# Shaping an antibody against acylphosphatase, side chain by side chain

The starting design is an antibody Fv, made of a VH and a VL chain, that lies across the strands and neighbouring loops of acylphosphatase from Caldanaerobacter subterraneus subsp. tengcongensis.

Target sequence: MKKTVHLRITGHVQGVGLRYSVYQKATSLGITGYAENLYDGSVEVVAEGDEESIKELIHFIKTGLRWARVDNVEERWLEYKGQYKDFRIY

Starting design: VH: EVQLVQSGAEVKKPGASVKVSCKASGYDFLAHRIHWVRQAPGQGLEWIGGIIPIFRTAYYRRKFQGRVTMTADTSTSTVYMELSSLRSEDTAVYYCARDGLDGGYYPNVMSYWGQGTLVTVSS VL: DVQVTQSPSSLSASVGDRVTITCRSSQSAQNLQGINLLSWYLHKPGKAPQLLIYDASDRASGVPDRFSGSGSGTDFTLTISSLQPEDFATYYCLQRLNSPDTFGQGTKVEIK

The structures and binding effects here are model predictions, so experiments might show something different. Numbering runs sequentially along each chain, without an antibody scheme. Binder residues carry a VH or VL label, and all others belong to the target.

In CDR-H2, VH I54 and VH F55 rest on the target's strands around H6 and R76. CDR-H3 follows the final stretch of the target, from Q83 to Y90, which CDR-L1 also meets. Salt bridges join VH R33 to E36 and E44, VH D28 to K81, VL R96 to E36 and VL D55 to R88.

## Round 1: VH position 108

Under N to L at VH position 108, in CDR-H3, predicted affinity for the target holds steady. Both side chains lie against Y90. They are similar in size, so this contact appears indifferent to whether the tip is polar or hydrophobic. The starting design stays.

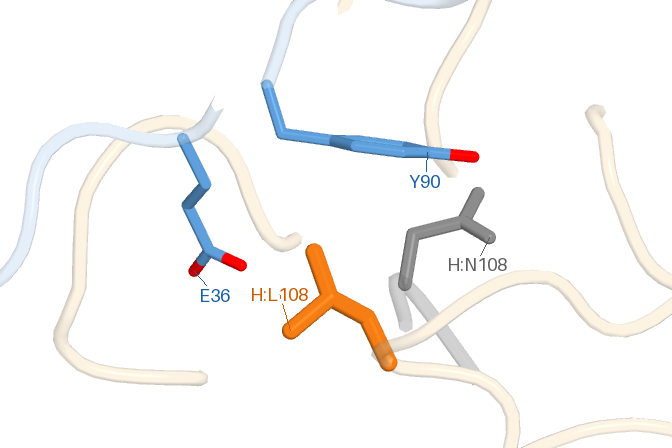
N to L at VH position 108 near E36 and Y90, with the old side chain gray, the new one orange and target residues blue. Each close-up shows one of several predicted models, with close polar atoms joined by dashes; some don't hold up in repeat predictions, and the text doesn't count them.

## Round 2: VH positions 105 and 106

Here Y to N at VH position 105, with Y to V at VH position 106, keeps modelled binding steady. VH Y105 originally sits against Q83 and Y84, while VH Y106 hydrogen bonds to D86 and the backbone of K85 and D86.

Afterwards VH N105 takes over those bonds from its neighbour, and the backbones of both new residues bond to Y90. CDR-H3 seems to compensate for losing the rings by rearranging. Neither substitution is kept.

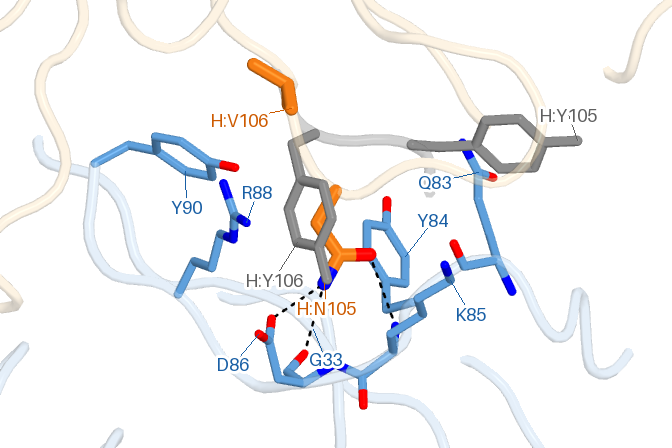
Y to N at VH position 105 and Y to V at VH position 106, with target Q83, Y84, K85, D86 and Y90.

## Round 3: VH position 54

Should I to L be made at VH position 54, recognition of the target is predicted to deteriorate. Isoleucine nestles among H6, R76 and L78. Leucine keeps H6 and R76 but misses L78, and VH F55 also slips off R76, though it gains E44. These side chains differ only in where they branch, which suggests a patch sensitive to shape. Isoleucine stays.

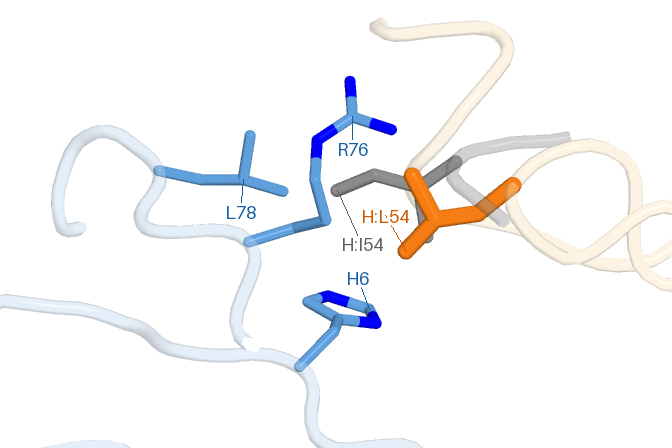
I to L at VH position 54, beside target H6, R76 and L78.

## Round 4: VH position 57

Following T to Y at VH position 57, in CDR-H2, computed binding is enhanced. Threonine reaches only R8. Tyrosine keeps that contact, extends to L38 and D40, and hydrogen bonds to both the side chain and backbone of D40. The larger residue probably helps by spanning the gap between the strands and the adjoining loop. This becomes the best design so far.

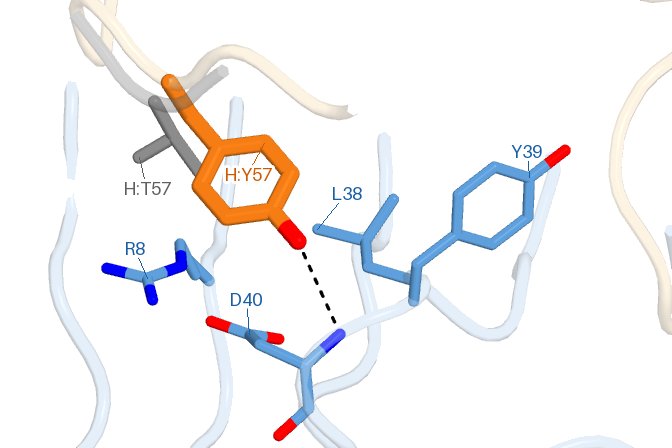
T to Y at VH position 57, with target R8, L38, Y39 and D40.

## Round 5: VH position 57

Under Y to G at VH position 57, predicted affinity goes down. With no side chain, glycine only grazes R8 and gives up L38 and D40. VH Y59 shifts onto those two residues but leaves Y39, and VH I52 loses L38. The neighbours apparently cannot replace the ring, so tyrosine is retained.

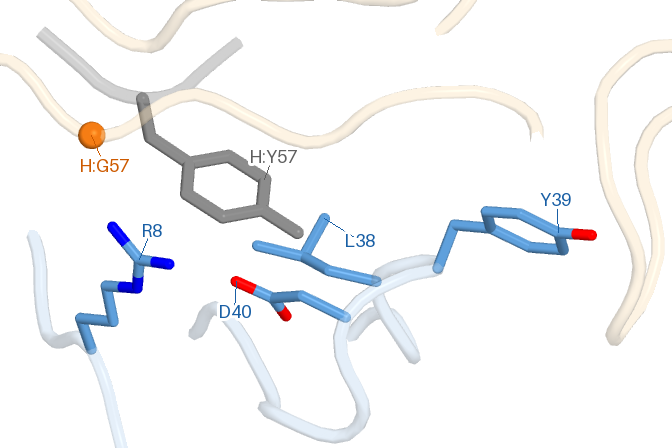
Y to G at VH position 57, with target R8, L38, Y39 and D40.

## Round 6: VH position 106 and VL position 99

Here Y to F at VH position 106, together with S to G at VL position 99, leaves computed binding about level. In the best design so far, VH Y106 leans on R88 and Y90 without its earlier hydrogen bonds, and phenylalanine does the same. In CDR-L3, VL position 99 only brushes Y39 either way. Neither hydroxyl seems to contribute much, and the pair is not adopted.

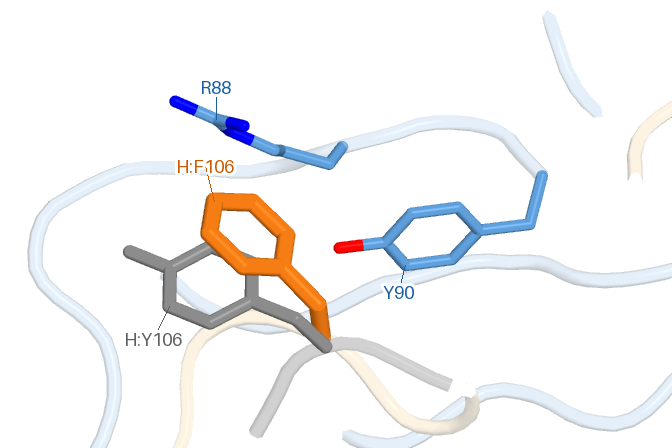
Y to F at VH position 106, next to target R88 and Y90.

## Round 7: VH position 59

Should Y to I be made at VH position 59, modelled recognition will probably deteriorate. Both CDR-H2 residues touch Y39, although a flat ring may suit that aromatic partner better. Farther away, VH P107 loses Y90 and VL Q33 loses its packing against I89. The contacts offer no clear cause, and tyrosine remains.

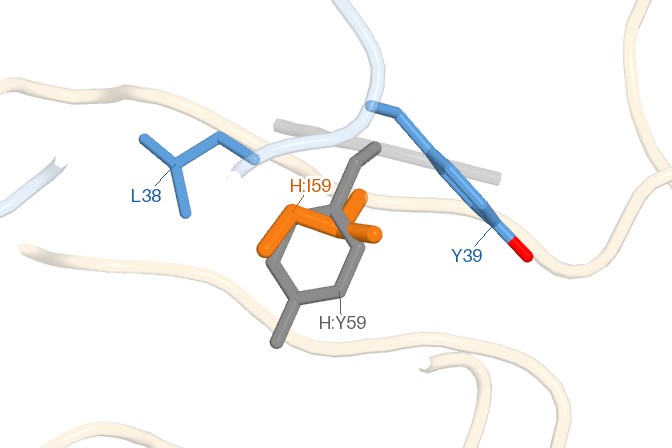
Y to I at VH position 59, near target L38 and Y39.

## Round 8: VH position 57

Following Y to A at VH position 57, predicted binding is reduced. Alanine's methyl group still meets R8, but it cannot reach L38 or bond to D40. As with threonine, touching R8 alone seems to leave useful surface uncovered. The design keeps VH Y57.

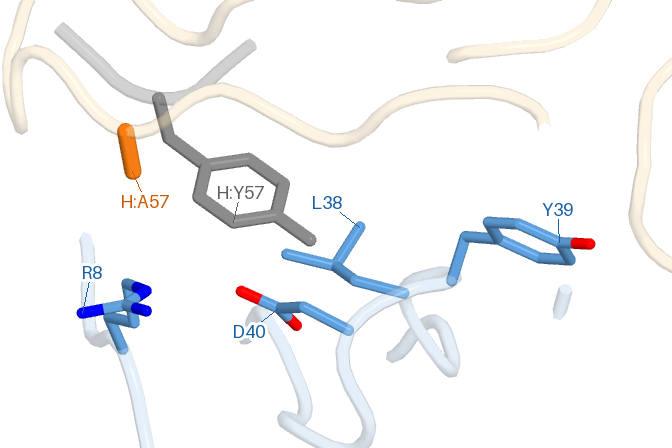
Y to A at VH position 57, with target R8, L38, Y39 and D40.

## Round 9: VL positions 33 and 37

Under Q to F at VL position 33 and L to I at VL position 37, both in CDR-L1, predicted affinity goes down sharply. VL Q33 lies against Y23, R88 and I89 and hydrogen bonds to the backbone of F87 and I89. Phenylalanine still meets Y23 and R88, but its ring cannot make those bonds. VL N31 also loses its bond to the I89 backbone.

VL I37 touches Y90 just as leucine does. That makes losing glutamine the likelier cause, though this round cannot separate the substitutions. Both are dropped.

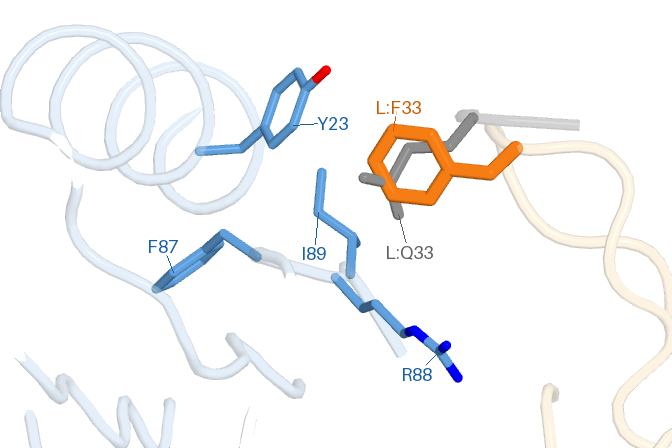
Q to F at VL position 33, with target Y23, F87, R88 and I89.

## Round 10: VH position 54

Here I to E at VH position 54 greatly lowers predicted binding. The complex cannot be modelled with confidence, so there are no new contacts to read. Isoleucine covers H6, R76 and L78, and burying a charge there plausibly costs more than pairing with R76 could repay. VH I54 is retained.

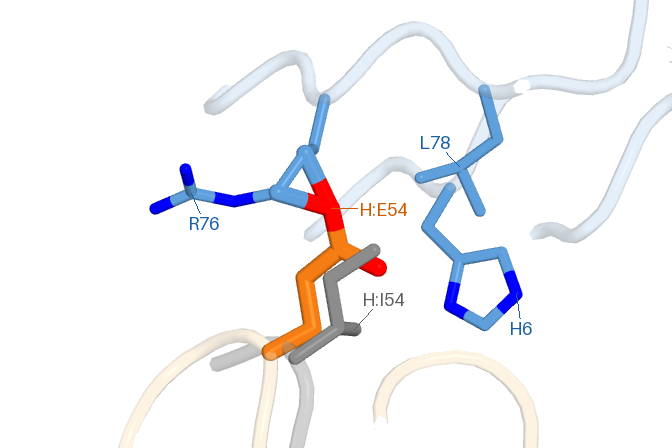
I to E at VH position 54, with target H6, R76 and L78.

## Round 11: VL position 33

Should Q to L be made at VL position 33, recognition is expected to deteriorate. Leucine preserves the packing against Y23, R88 and I89, but the hydrogen bonds to the F87 and I89 backbone vanish. So do the salt bridges from VL D55 and VL R96. With the same packing partners still in reach, the missing amide is the likely explanation. Glutamine stays.

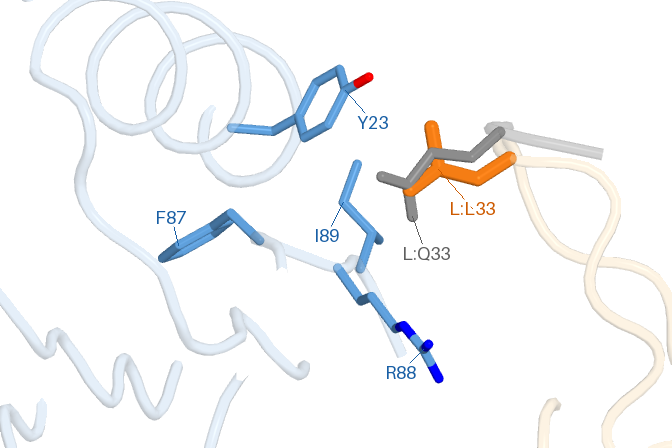
Q to L at VL position 33, with target Y23, F87, R88 and I89.

## Round 12: VH position 103

Following G to P at VH position 103, modelled binding is enhanced. Glycine only skims Q83 and Y84, and proline hardly meets Q83, so direct contact explains little. Next door, however, the backbone of VH G104 gains a hydrogen bond to Q83. Proline restricts backbone motion and may hold CDR-H3 in a shape that suits the target. VH P103 joins VH Y57 in the best design so far.

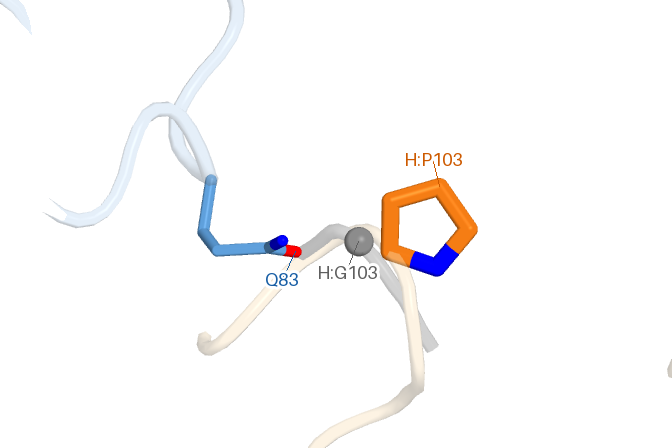
G to P at VH position 103, near target Q83.

## Round 13: VH positions 106 and 107

Under Y to P at VH position 106 and P to A at VH position 107, computed affinity holds steady. By now VH Y106 contacts Y34, Y84, R88 and Y90 and again bonds to K85 and D86. Proline surrenders nearly all of this.

VH A107 keeps Y34 and trades packing against Y90 for a backbone hydrogen bond to it, while VH H32 gains a bond to Q83. These gains may offset the losses. The pair is not carried forward.

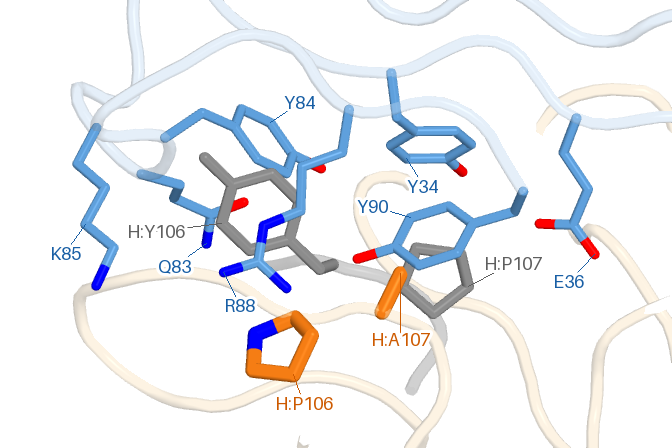
Y to P at VH position 106 and P to A at VH position 107, with target Y34, Y84, R88 and Y90.

## Round 14: VH position 54 and VL position 33

Here I to L at VH position 54, combined with Q to L at VL position 33, lowers predicted binding. VL L33 again packs without bonding to the target's backbone. VH L54 reaches H6, R76 and this time L78, so the missing L78 contact may not fully explain round 3. Each substitution is unfavourable alone, and new contacts with Y39 do not rescue the combination. Neither is kept.

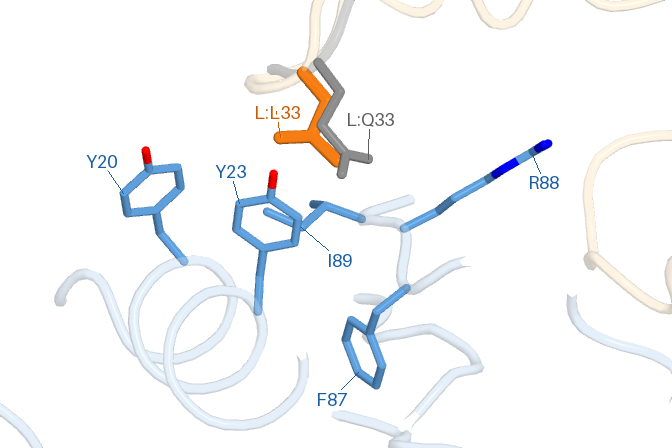
Q to L at VL position 33, with target Y20, Y23, F87, R88 and I89.

## Round 15: VH position 57

Should Y to R be made at VH position 57, recognition is predicted to deteriorate. Arginine forms a salt bridge with D40, but it loses tyrosine's contact with L38 and brings a positive charge close to R8. Repulsion and lost packing probably outweigh the new pairing, so the substitution is set aside.

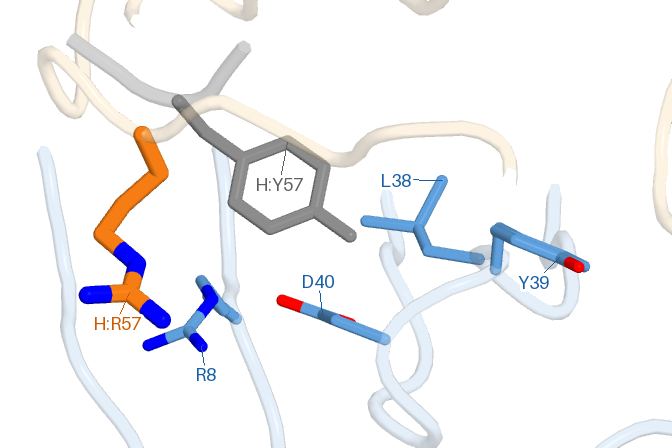
Y to R at VH position 57, with target R8, L38, Y39 and D40.

## Round 16: VH positions 57 and 106

Following Y to M at VH position 57 and Y to G at VH position 106, computed binding is slightly enhanced. Methionine gives up R8 and the hydrogen bonds to D40, yet still lies against L38 and D40. This suggests that reach without charge matters more there than a hydroxyl.

VH G106 retains only faint contact with Y34, Y84 and Y90, but its loop resettles. VH P103 now presses on Q83 and K85, and VH D102 bonds to Q83, while VH Y105 leaves K81 and Q83. Neither substitution can be credited alone, and both are kept.

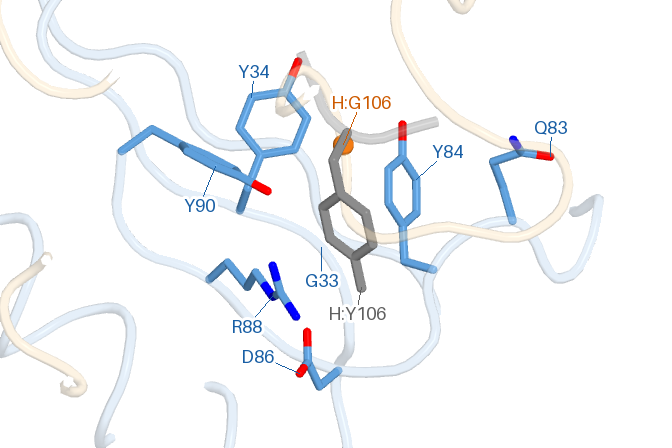
Y to G at VH position 106, with target Y34, Q83, Y84, D86, R88 and Y90.

## The resulting design

The best design overall comes from round 16: VH: EVQLVQSGAEVKKPGASVKVSCKASGYDFLAHRIHWVRQAPGQGLEWIGGIIPIFRMAYYRRKFQGRVTMTADTSTSTVYMELSSLRSEDTAVYYCARDGLDPGYGPNVMSYWGQGTLVTVSS VL: DVQVTQSPSSLSASVGDRVTITCRSSQSAQNLQGINLLSWYLHKPGKAPQLLIYDASDRASGVPDRFSGSGSGTDFTLTISSLQPEDFATYYCLQRLNSPDTFGQGTKVEIK

It differs from the start by T to M at VH position 57, G to P at VH position 103 and Y to G at VH position 106. Its predicted binding is far better than the starting design's, and its interface is modelled with confidence.

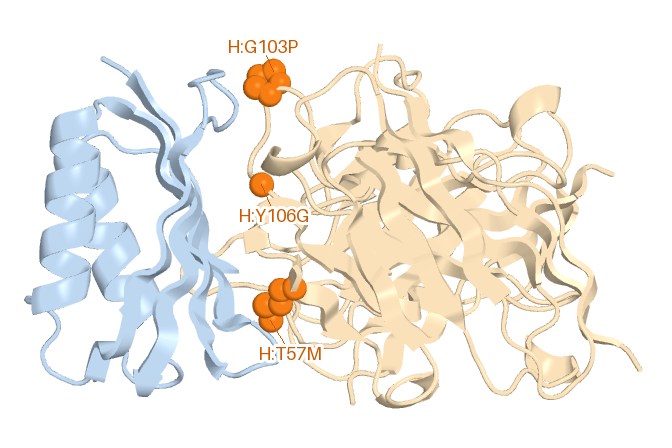
The whole final complex, with the target pale blue, the binder pale orange and side chains that differ from the start as orange spheres.

## What this target wants from a binder

The predictions favour keeping two anchors. One is isoleucine at VH position 54, fitted against H6, R76 and L78. The other is glutamine at VL position 33, whose amide bonds to the backbone of F87 and I89. Around them, VH F55 and the salt bridges to E36, E44, K81 and R88 appear in both the starting and final designs, though no round tests them directly.

At VH position 57, they favour a large, uncharged side chain that reaches L38 and D40, and at VH position 59 probably tyrosine against Y39. In CDR-H3, loop shape seems to count for more than bulk: proline helps at VH position 103, while VH position 106 accepts very different residues alongside other substitutions.

The choices to avoid, by these predictions, are leucine and especially glutamate at VH position 54, tiny or positively charged residues at VH position 57, and hydrophobic replacements for VL Q33.